Substitutions in a minibinder against a bacterial Rrf2 family transcriptional regulator

Target sequence: MIYSIGCEYAIRAMTYLAENTKPGEYCLLRTITNEHDLPQHFVGKIFQSLVRAGLLYSAKGRGGGFALRRSAEEIRLYDIVQAIDGTERLTRCIIGLARCDDTQPCPQHDWWQPQRQQIERMLMETSLADLARNAVAKRGGAPARAKEGS

Starting binder sequence: SEELKRLVREALETGDEDALVDYLDENVGDLPEAAFEEEGTEIFIVIMGGEPEDVENVEEYDDPESDALFFRGMEIFHRVYERIQRRRRRRNQ

Folding the sequences together gives this model.
Amino acid sequence: MIYSIGCEYAIRAMTYLAENTKPGEYCLLRTITNEHDLPQHFVGKIFQSLVRAGLLYSAKGRGGGFALRRSAEEIRLYDIVQAIDGTERLTRCIIGLARCDDTQPCPQHDWWQPQRQQIERMLMETSLADLARNAVAKRGGAPARAKEGS
Amino acid sequence: SEELKRLVREALETGDEDALVDYLDENVGDLPEAAFEEEGTEIFIVIMGGEPEDVENVEEYDDPESDALFFRGMEIFHRVYERIQRRRRRRNQ
Repeated sequence: MIYSIGCEYAIRAMTYLAENTKPGEYCLLRTITNEHDLPQHFVGKIFQSLVRAGLLYSAKGRGGGFALRRSAEEIRLYDIVQAIDGTERLTRCIIGLARCDDTQPCPQHDWWQPQRQQIERMLMETSLADLARNAVAKRGGAPARAKEGS
Repeated sequence: SEELKRLVREALETGDEDALVDYLDENVGDLPEAAFEEEGTEIFIVIMGGEPEDVENVEEYDDPESDALFFRGMEIFHRVYERIQRRRRRRNQ
């Protein structure tokens, strides 16, 4: 698994924001989590970390919630993974050693290292906007449907 | 319940989730994954000494170490859910 379930939820929730809002436009967490059937309190903690990382704004009160701090074109998947998991998961050995390096290579190091580098490059090259466009294309051009949270 | 809190703490401390899986399989009905994980999150917040709260705003941040514990707890409930569903599929005809 190249990133945690927390990253998965973060990416899905932020893709919703990219599809349905402009930077600085607030959306309630409950709206986001209901559309994707996501656990609200876990995604809330995830979003707190994303605010800390400078990827989201937060605002209290009516008309508040969470907003993209940058355009979806400027946010990479790598930024989200770094904010939630750090980069250490990406450097793990496939057989569970602490990290992949040339001084203590695992039996599969020569095979695994190019694959891991490919995954890392994909994360760096894929923007949140790319994901939003791909998600819309798969649904035949319809935006994600919002669901009421209560 | 106090038993559920004890089992979650045990899973966090030892990494052994078997008792937690057994307990939840016996005591929680068939739920969608998001609902199951939401219940687990609320339990985890209480274990951390907090109260479930509206997280629509980031009025007060938990420190990064508290966030790490929540993310670890989320991983536990995600794994537990998958194990329960696998067991229930084998029992179903």

Every structure and binding outcome here is a prediction drawn from a modelled interface, not a measurement.

1. Does changing the starting binder's threonine 41 to glutamine and glutamate 56 to glycine weaken or strengthen its association with the target? Prediction: Weakens it. Neither design can be placed reliably on the target, so contacts offer no explanation, although glycine may loosen binder helix 4. The starting design remains the current lead.

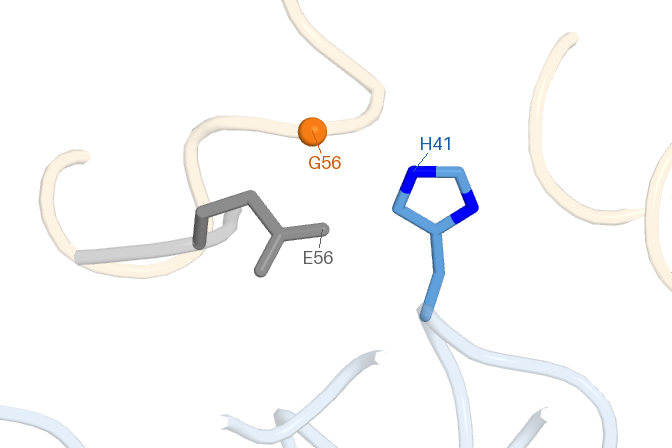
Binder glutamate 56 to glycine near target His41, with the old binder laid onto the new pose, the old side chain gray, the new orange and target residues blue. In every panel, a dashed line is a polar contact in that particular model; some don't hold up in repeat predictions, and the text doesn't count them.

2. Would glutamate 37 to serine and glutamate 75 to arginine hurt how the binder sticks to the target? Prediction: Yes, they should hurt. Binder helices 3 and 5 each lose a negative charge, but the binding arrangement is still too uncertain to show why that matters.

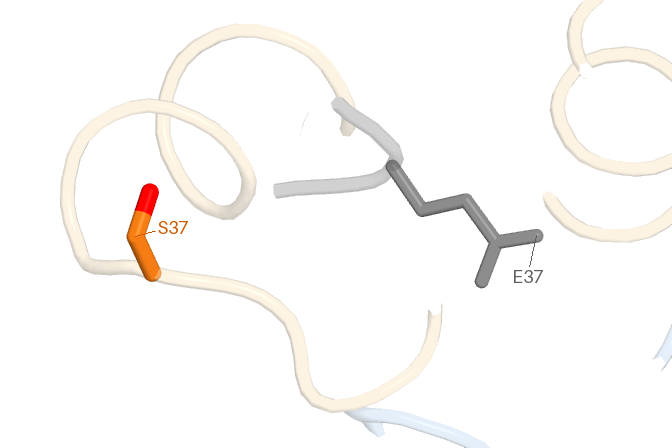
Binder glutamate 37 to serine, with no target residue close enough to draw.

3. With glutamate 37 to methionine and glutamate 53 to histidine, does the mutant bind less or more avidly than the current lead? Prediction: Far more avidly. A well-defined complex appears, with Met37 on binder helix 3 resting against target Pro39 and Phe42. A flexible, nonpolar side chain probably suits those rings better than a charged one. The binder's loop residue His53 only grazes target His41, though its contribution cannot be separated out. This mutant becomes the current lead.

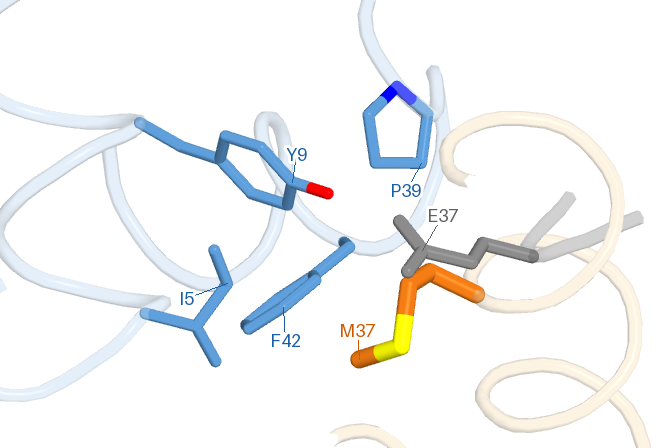
Binder glutamate 37 to methionine, with target Ile5, Tyr9, Pro39 and Phe42.

4. What consequence do glutamate 33 to lysine and glutamate 56 to serine have for binding? Prediction: Binding becomes weaker. Binder Glu33 hydrogen-bonds to target Tyr9, which Lys33 hardly reaches. Binder Glu56 forms a salt bridge with target Arg30 and hydrogen bonds to the backbone of Leu29 and Arg30, whereas Ser56 merely brushes target Gly65 and Phe66. These polar losses seem to outweigh new packing between binder Glu75 and target Ile5.

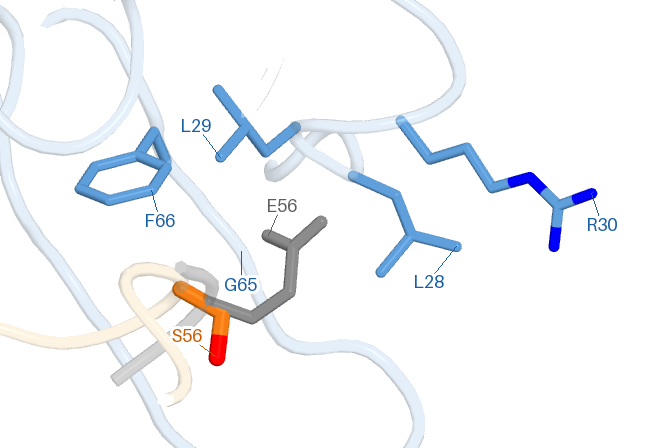
Binder glutamate 56 to serine, with target Leu29, Arg30, Gly65 and Phe66.

5. Would you expect alanine 34 to isoleucine and glutamate 59 to lysine to destabilise the complex? Prediction: Yes, severely. The mutant has no dependable placement on the target. In the current lead, Ala34 fits against target Asp37 and Leu38, and binder Glu59 pairs with target Lys60. Isoleucine may crowd the first site, while lysine may turn attraction into repulsion at the second.

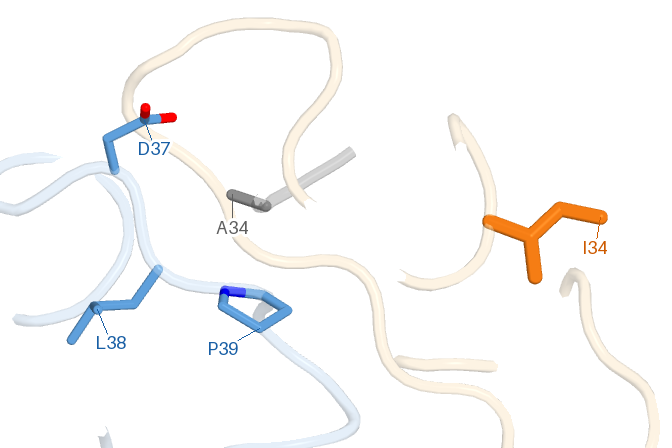
Binder alanine 34 to isoleucine, laid onto the earlier pose beside target Asp37, Leu38 and Pro39.

6. Does changing threonine 41 to valine and valine 55 to isoleucine weaken or strengthen the association? Prediction: Strengthens it. Binder residue 41 trades a hydroxyl for a methyl and moves its contact from target His41 to Phe42, plausibly a good nonpolar match. On binder helix 4, Ile55 keeps only target His41 from the broader patch that Val55 touches. New hydrogen bonds join binder Glu38 to the target Phe42 backbone, binder Glu56 to target His41, and the binder Tyr61 backbone to target Lys45. Both substitutions are carried forward.

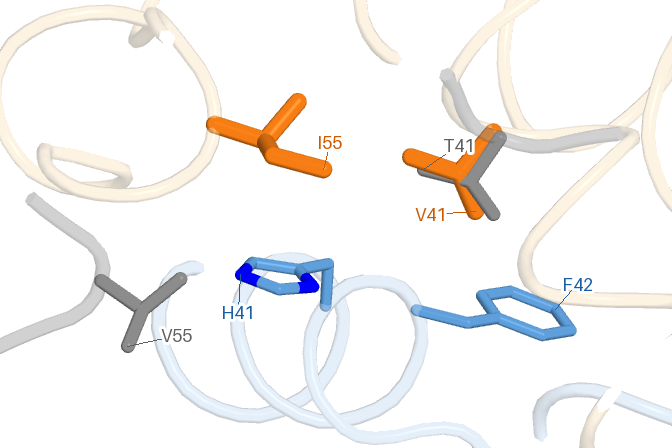
Binder valine 55 to isoleucine and threonine 41 to valine, overlaid in the new pose with target His41 and Phe42.

7. Would alanine 34 to tyrosine and valine 58 to threonine hurt how the binder sticks? Prediction: Yes, they are expected to hurt. Binder Tyr34 meets the same target loop residues as alanine, and binder Thr58 gains a hydrogen bond to target Ser58 and contact with Phe66. However, the bonds from binder Glu38 to the target Phe42 backbone and from binder Glu56 to target His41 disappear, which may cost more.

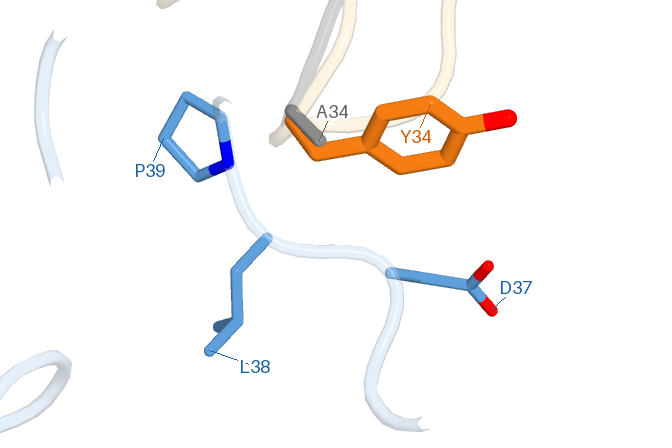
Binder alanine 34 to tyrosine, with target Asp37, Leu38 and Pro39.

8. With phenylalanine 70 to tryptophan and glutamate 75 to isoleucine, does the mutant bind less or more avidly than the current lead? Prediction: Less avidly. On binder helix 5, Trp70 still lies against target Phe42 and Lys45, but Ile75 cannot reproduce glutamate's hydrogen bond to the target Ile5 backbone. Binder Glu38 and Phe71 also lose their hold on target Phe42. Added packing by binder Val41 and Met74 apparently fails to compensate.

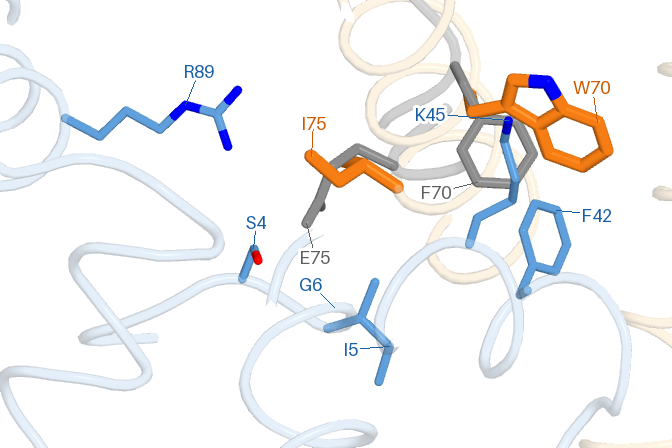
Binder glutamate 75 to isoleucine and phenylalanine 70 to tryptophan, with target Ser4, Ile5, Phe42 and Lys45.

9. What consequence do valine 58 to glutamate and phenylalanine 71 to methionine have for binding? Prediction: Binding becomes much weaker. Binder Phe71 spans target Phe42, Lys45, Ile46 and Ile84, while Met71 reaches only Phe42 and Ile46, suggesting that the broad ring fills this surface better. Binder Glu58 finds no lasting partner. The hydrogen bonds from binder Glu56 and Tyr61 are also lost, although binder Asp62 gains a salt bridge with target Lys45.

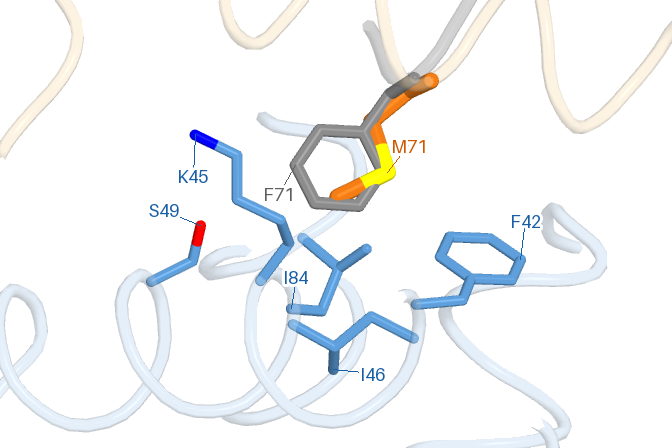
Binder phenylalanine 71 to methionine, with target Phe42, Lys45, Ile46 and Ile84.

10. Would you expect glutamate 38 to leucine and glutamate 59 to valine to destabilise the complex? Prediction: Yes, greatly. Binder Glu38 hydrogen-bonds to the backbone of target Gln40, His41 and Phe42 at the start of a helix, where exposed amide groups typically welcome a carboxylate. Leucine cannot cap a helix this way, and valine cannot keep the salt bridge to target Lys60. Either loss could explain why the mutant has no clear binding arrangement.

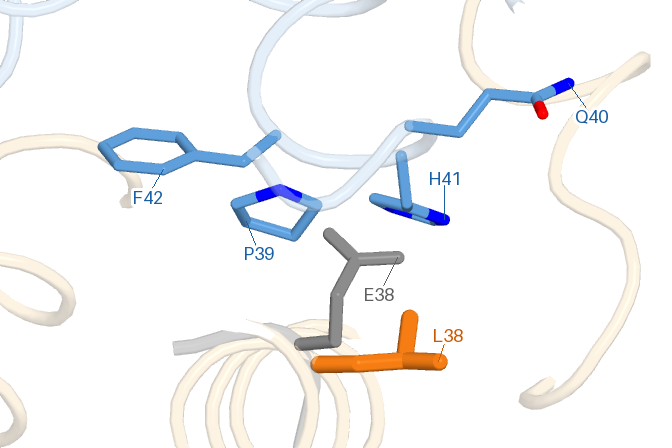
Binder glutamate 38 to leucine, with target Pro39, Gln40, His41 and Phe42.

11. Does changing methionine 74 to isoleucine and glutamate 75 to leucine weaken or strengthen the association? Prediction: Weakens it sharply. In the current lead, Met74 touches target Phe42 and binder Glu75 bonds to the target Ile5 backbone. The mutant cannot be positioned reliably, perhaps because branched isoleucine lacks methionine's reach and leucine's side chain cannot hydrogen-bond.

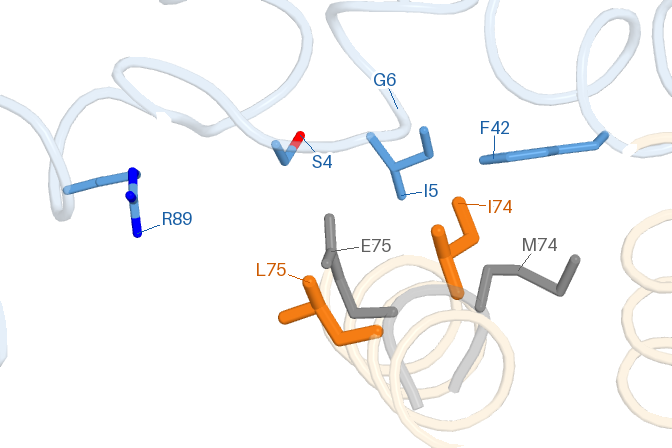
Binder glutamate 75 to leucine and methionine 74 to isoleucine, with target Ser4, Ile5, Phe42 and Arg89.

12. Would glutamate 33 to threonine and aspartate 62 to glutamate hurt how the binder sticks? Prediction: Yes, they should hurt. The shorter binder Thr33 gives up the hydrogen bond to target Tyr9, and neighbouring Ala34 leaves target Leu38. In the binder loop, Glu62 keeps aspartate's charge but loses its salt bridge with target Arg52, so that pairing seems to depend on geometry too.

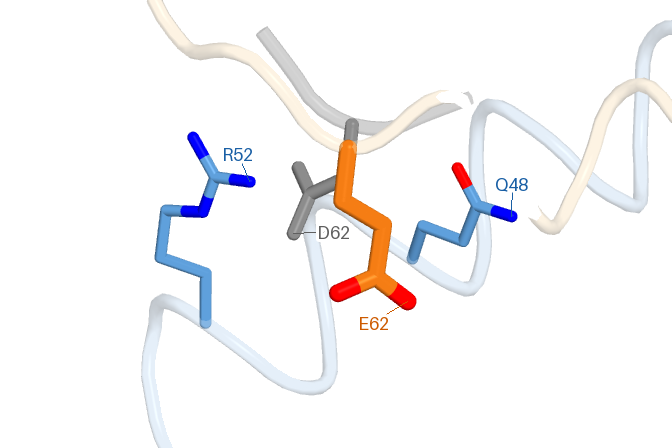
Binder aspartate 62 to glutamate, with target Gln48 and Arg52.

13. With glutamate 56 to asparagine and phenylalanine 70 to tryptophan, does the mutant bind less or more avidly than the current lead? Prediction: Less avidly. The binder shifts, and its Asn56 bonds to the target Leu29 backbone instead of His41. Binder Trp70 keeps phenylalanine's partners, but Glu38 and Phe71 lose contact with target Phe42, as in mutant 8. The larger ring may be displacing its neighbours, though neither mutant tests it alone.

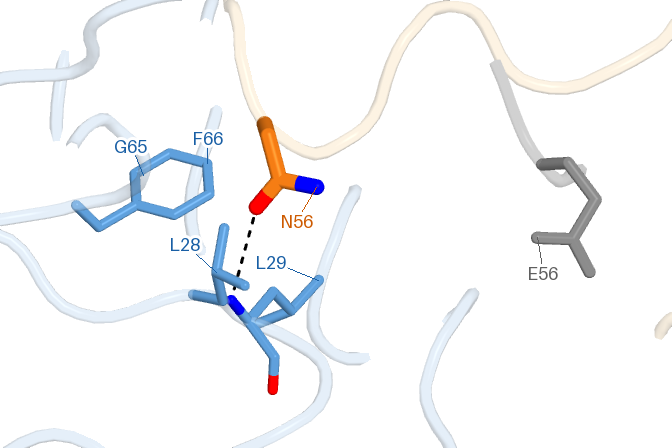
Binder glutamate 56 to asparagine, overlaid in the new pose with target Leu28, Leu29, Gly65 and Phe66.

14. What consequence do glutamate 59 to leucine and aspartate 62 to asparagine have for binding? Prediction: Binding becomes stronger. These positions surrender their salt bridges to target Lys60 and Arg52, and binder Asn62 makes only glancing contact. Binder Leu59, however, settles against target Gly44, Lys45 and Gln48, with its backbone hydrogen-bonded to Gln48. Binder Val41 and Val58 also gain packing against target His41 and Lys45, respectively. A close fit along this target helix may be worth more than the charge pairs. This mutant becomes the current lead.

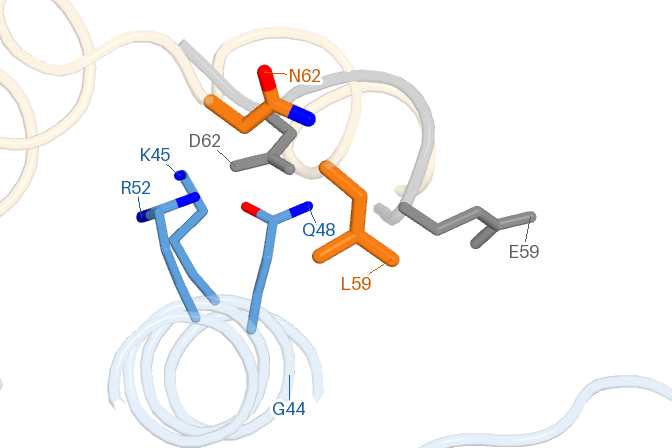
Binder glutamate 59 to leucine and aspartate 62 to asparagine, overlaid in the new pose with target Gly44, Lys45, Gln48 and Arg52.

15. Would you expect valine 8 to threonine and phenylalanine 70 to alanine to destabilise the complex? Prediction: Yes, markedly. Binder Ala70 still touches target Lys45 but no longer reaches Phe42, which also loses its contacts with binder Glu38 and Phe71. New hydrogen bonds elsewhere seem a poor exchange for aromatic packing. Binder residue 8, in helix 1, has no persistent target contact in either form, but could affect the fold.

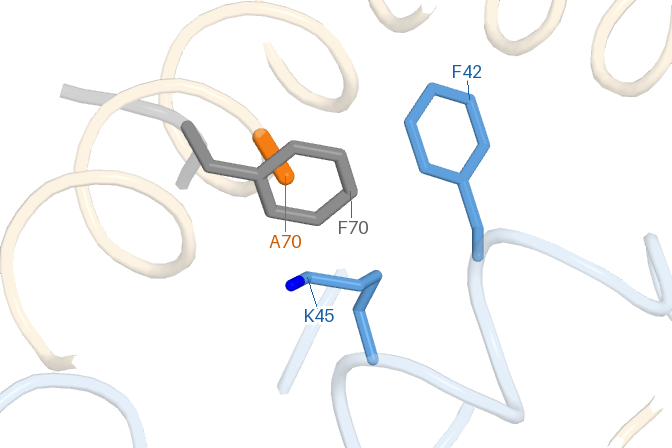
Binder phenylalanine 70 to alanine, with target Phe42 and Lys45.

16. Does changing isoleucine 55 to tyrosine and methionine 74 to phenylalanine weaken or strengthen the association? Prediction: Weakens it greatly. The new rings keep the old target partners, His41 and Phe42 respectively, but their bulk may disturb the wider fit. Binder Leu59 leaves target Lys45, binder Phe71 leaves target Ile84, and binder Glu75 loses its bond to the target Ile5 backbone.

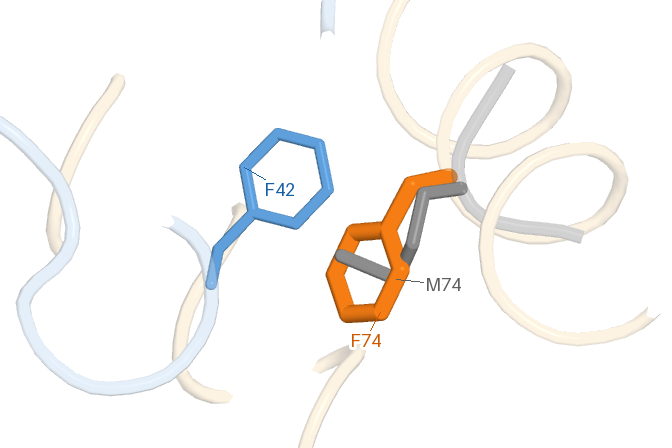
Binder methionine 74 to phenylalanine, with target Phe42.

17. Would methionine 37 to valine and tyrosine 61 to tryptophan hurt how the binder sticks? Prediction: Yes, they should hurt a great deal. Binder Val37 still meets target Pro39 and Phe42, and binder Trp61 retains its backbone hydrogen bond to target Lys45. The contacts do not explain this large drop.

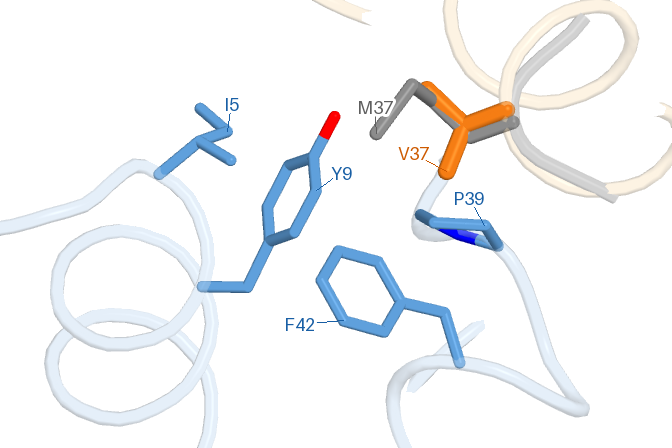
Binder methionine 37 to valine, with target Ile5, Tyr9, Pro39 and Phe42.

18. With alanine 34 to valine and glutamate 38 to aspartate, does the mutant bind less or more avidly than the current lead? Prediction: Far less avidly. Binder Asp38 still bonds to the backbone of target Gln40 and His41, but misses the bonds to the Phe42 backbone and His41 side chain, probably because it is shorter. Binder Val34 adds contact with target Asp37, while binder Leu59 loses target Lys45 and binder Glu75 loses its bond to target Ile5.

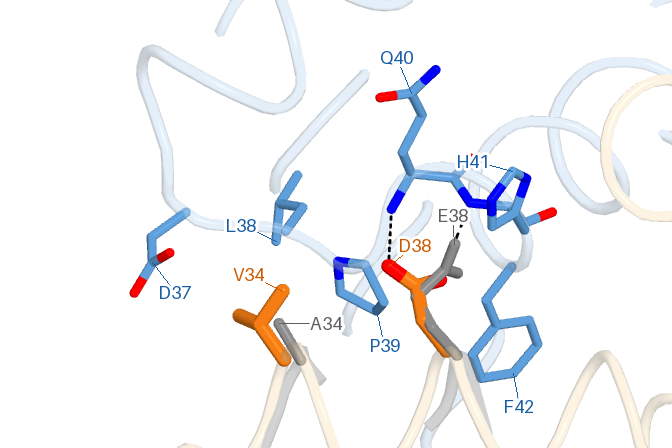
Binder glutamate 38 to aspartate and alanine 34 to valine, with target Asp37 through Phe42.

The best design overall is mutant 14, predicted to bind far better than the start. It combines glutamate 37 to methionine, threonine 41 to valine, glutamate 53 to histidine, valine 55 to isoleucine, glutamate 59 to leucine and aspartate 62 to asparagine.

Final binder sequence: SEELKRLVREALETGDEDALVDYLDENVGDLPEAAFMEEGVEIFIVIMGGEPHDIENVLEYNDPESDALFFRGMEIFHRVYERIQRRRRRRNQ

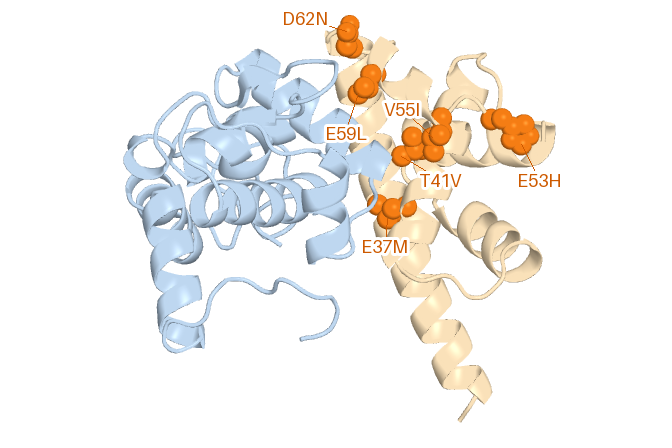
The final complex, with the target pale blue, the binder pale orange and side chains that differ from the start as orange spheres.

What does this target want from a binder? The predictions favor nonpolar side chains around target Phe42, supplied by binder Met37, Val41, Phe70, Phe71 and Met74. Binder Ile55, Val58 and Leu59 extend this packing along target His41 to Gln48. They also favor well-placed acids: binder Glu38 capping the target helix at Gln40 to Phe42, binder Glu75 meeting the target Ile5 backbone and Arg89, and binder Glu33 reaching target Tyr9. Binder Asp67, never varied, pairs with target Lys45 and Arg52.

Because substitutions come in pairs, each position's preference is an inference. With that limit, the predictions favor keeping binder Ala34 small, and disfavor shortening or neutralising Glu38, removing the acids at binder positions 33, 56 and 75, resizing Phe70 or Phe71, and trading the flexible Met37 or Met74 for branched or bulkier side chains.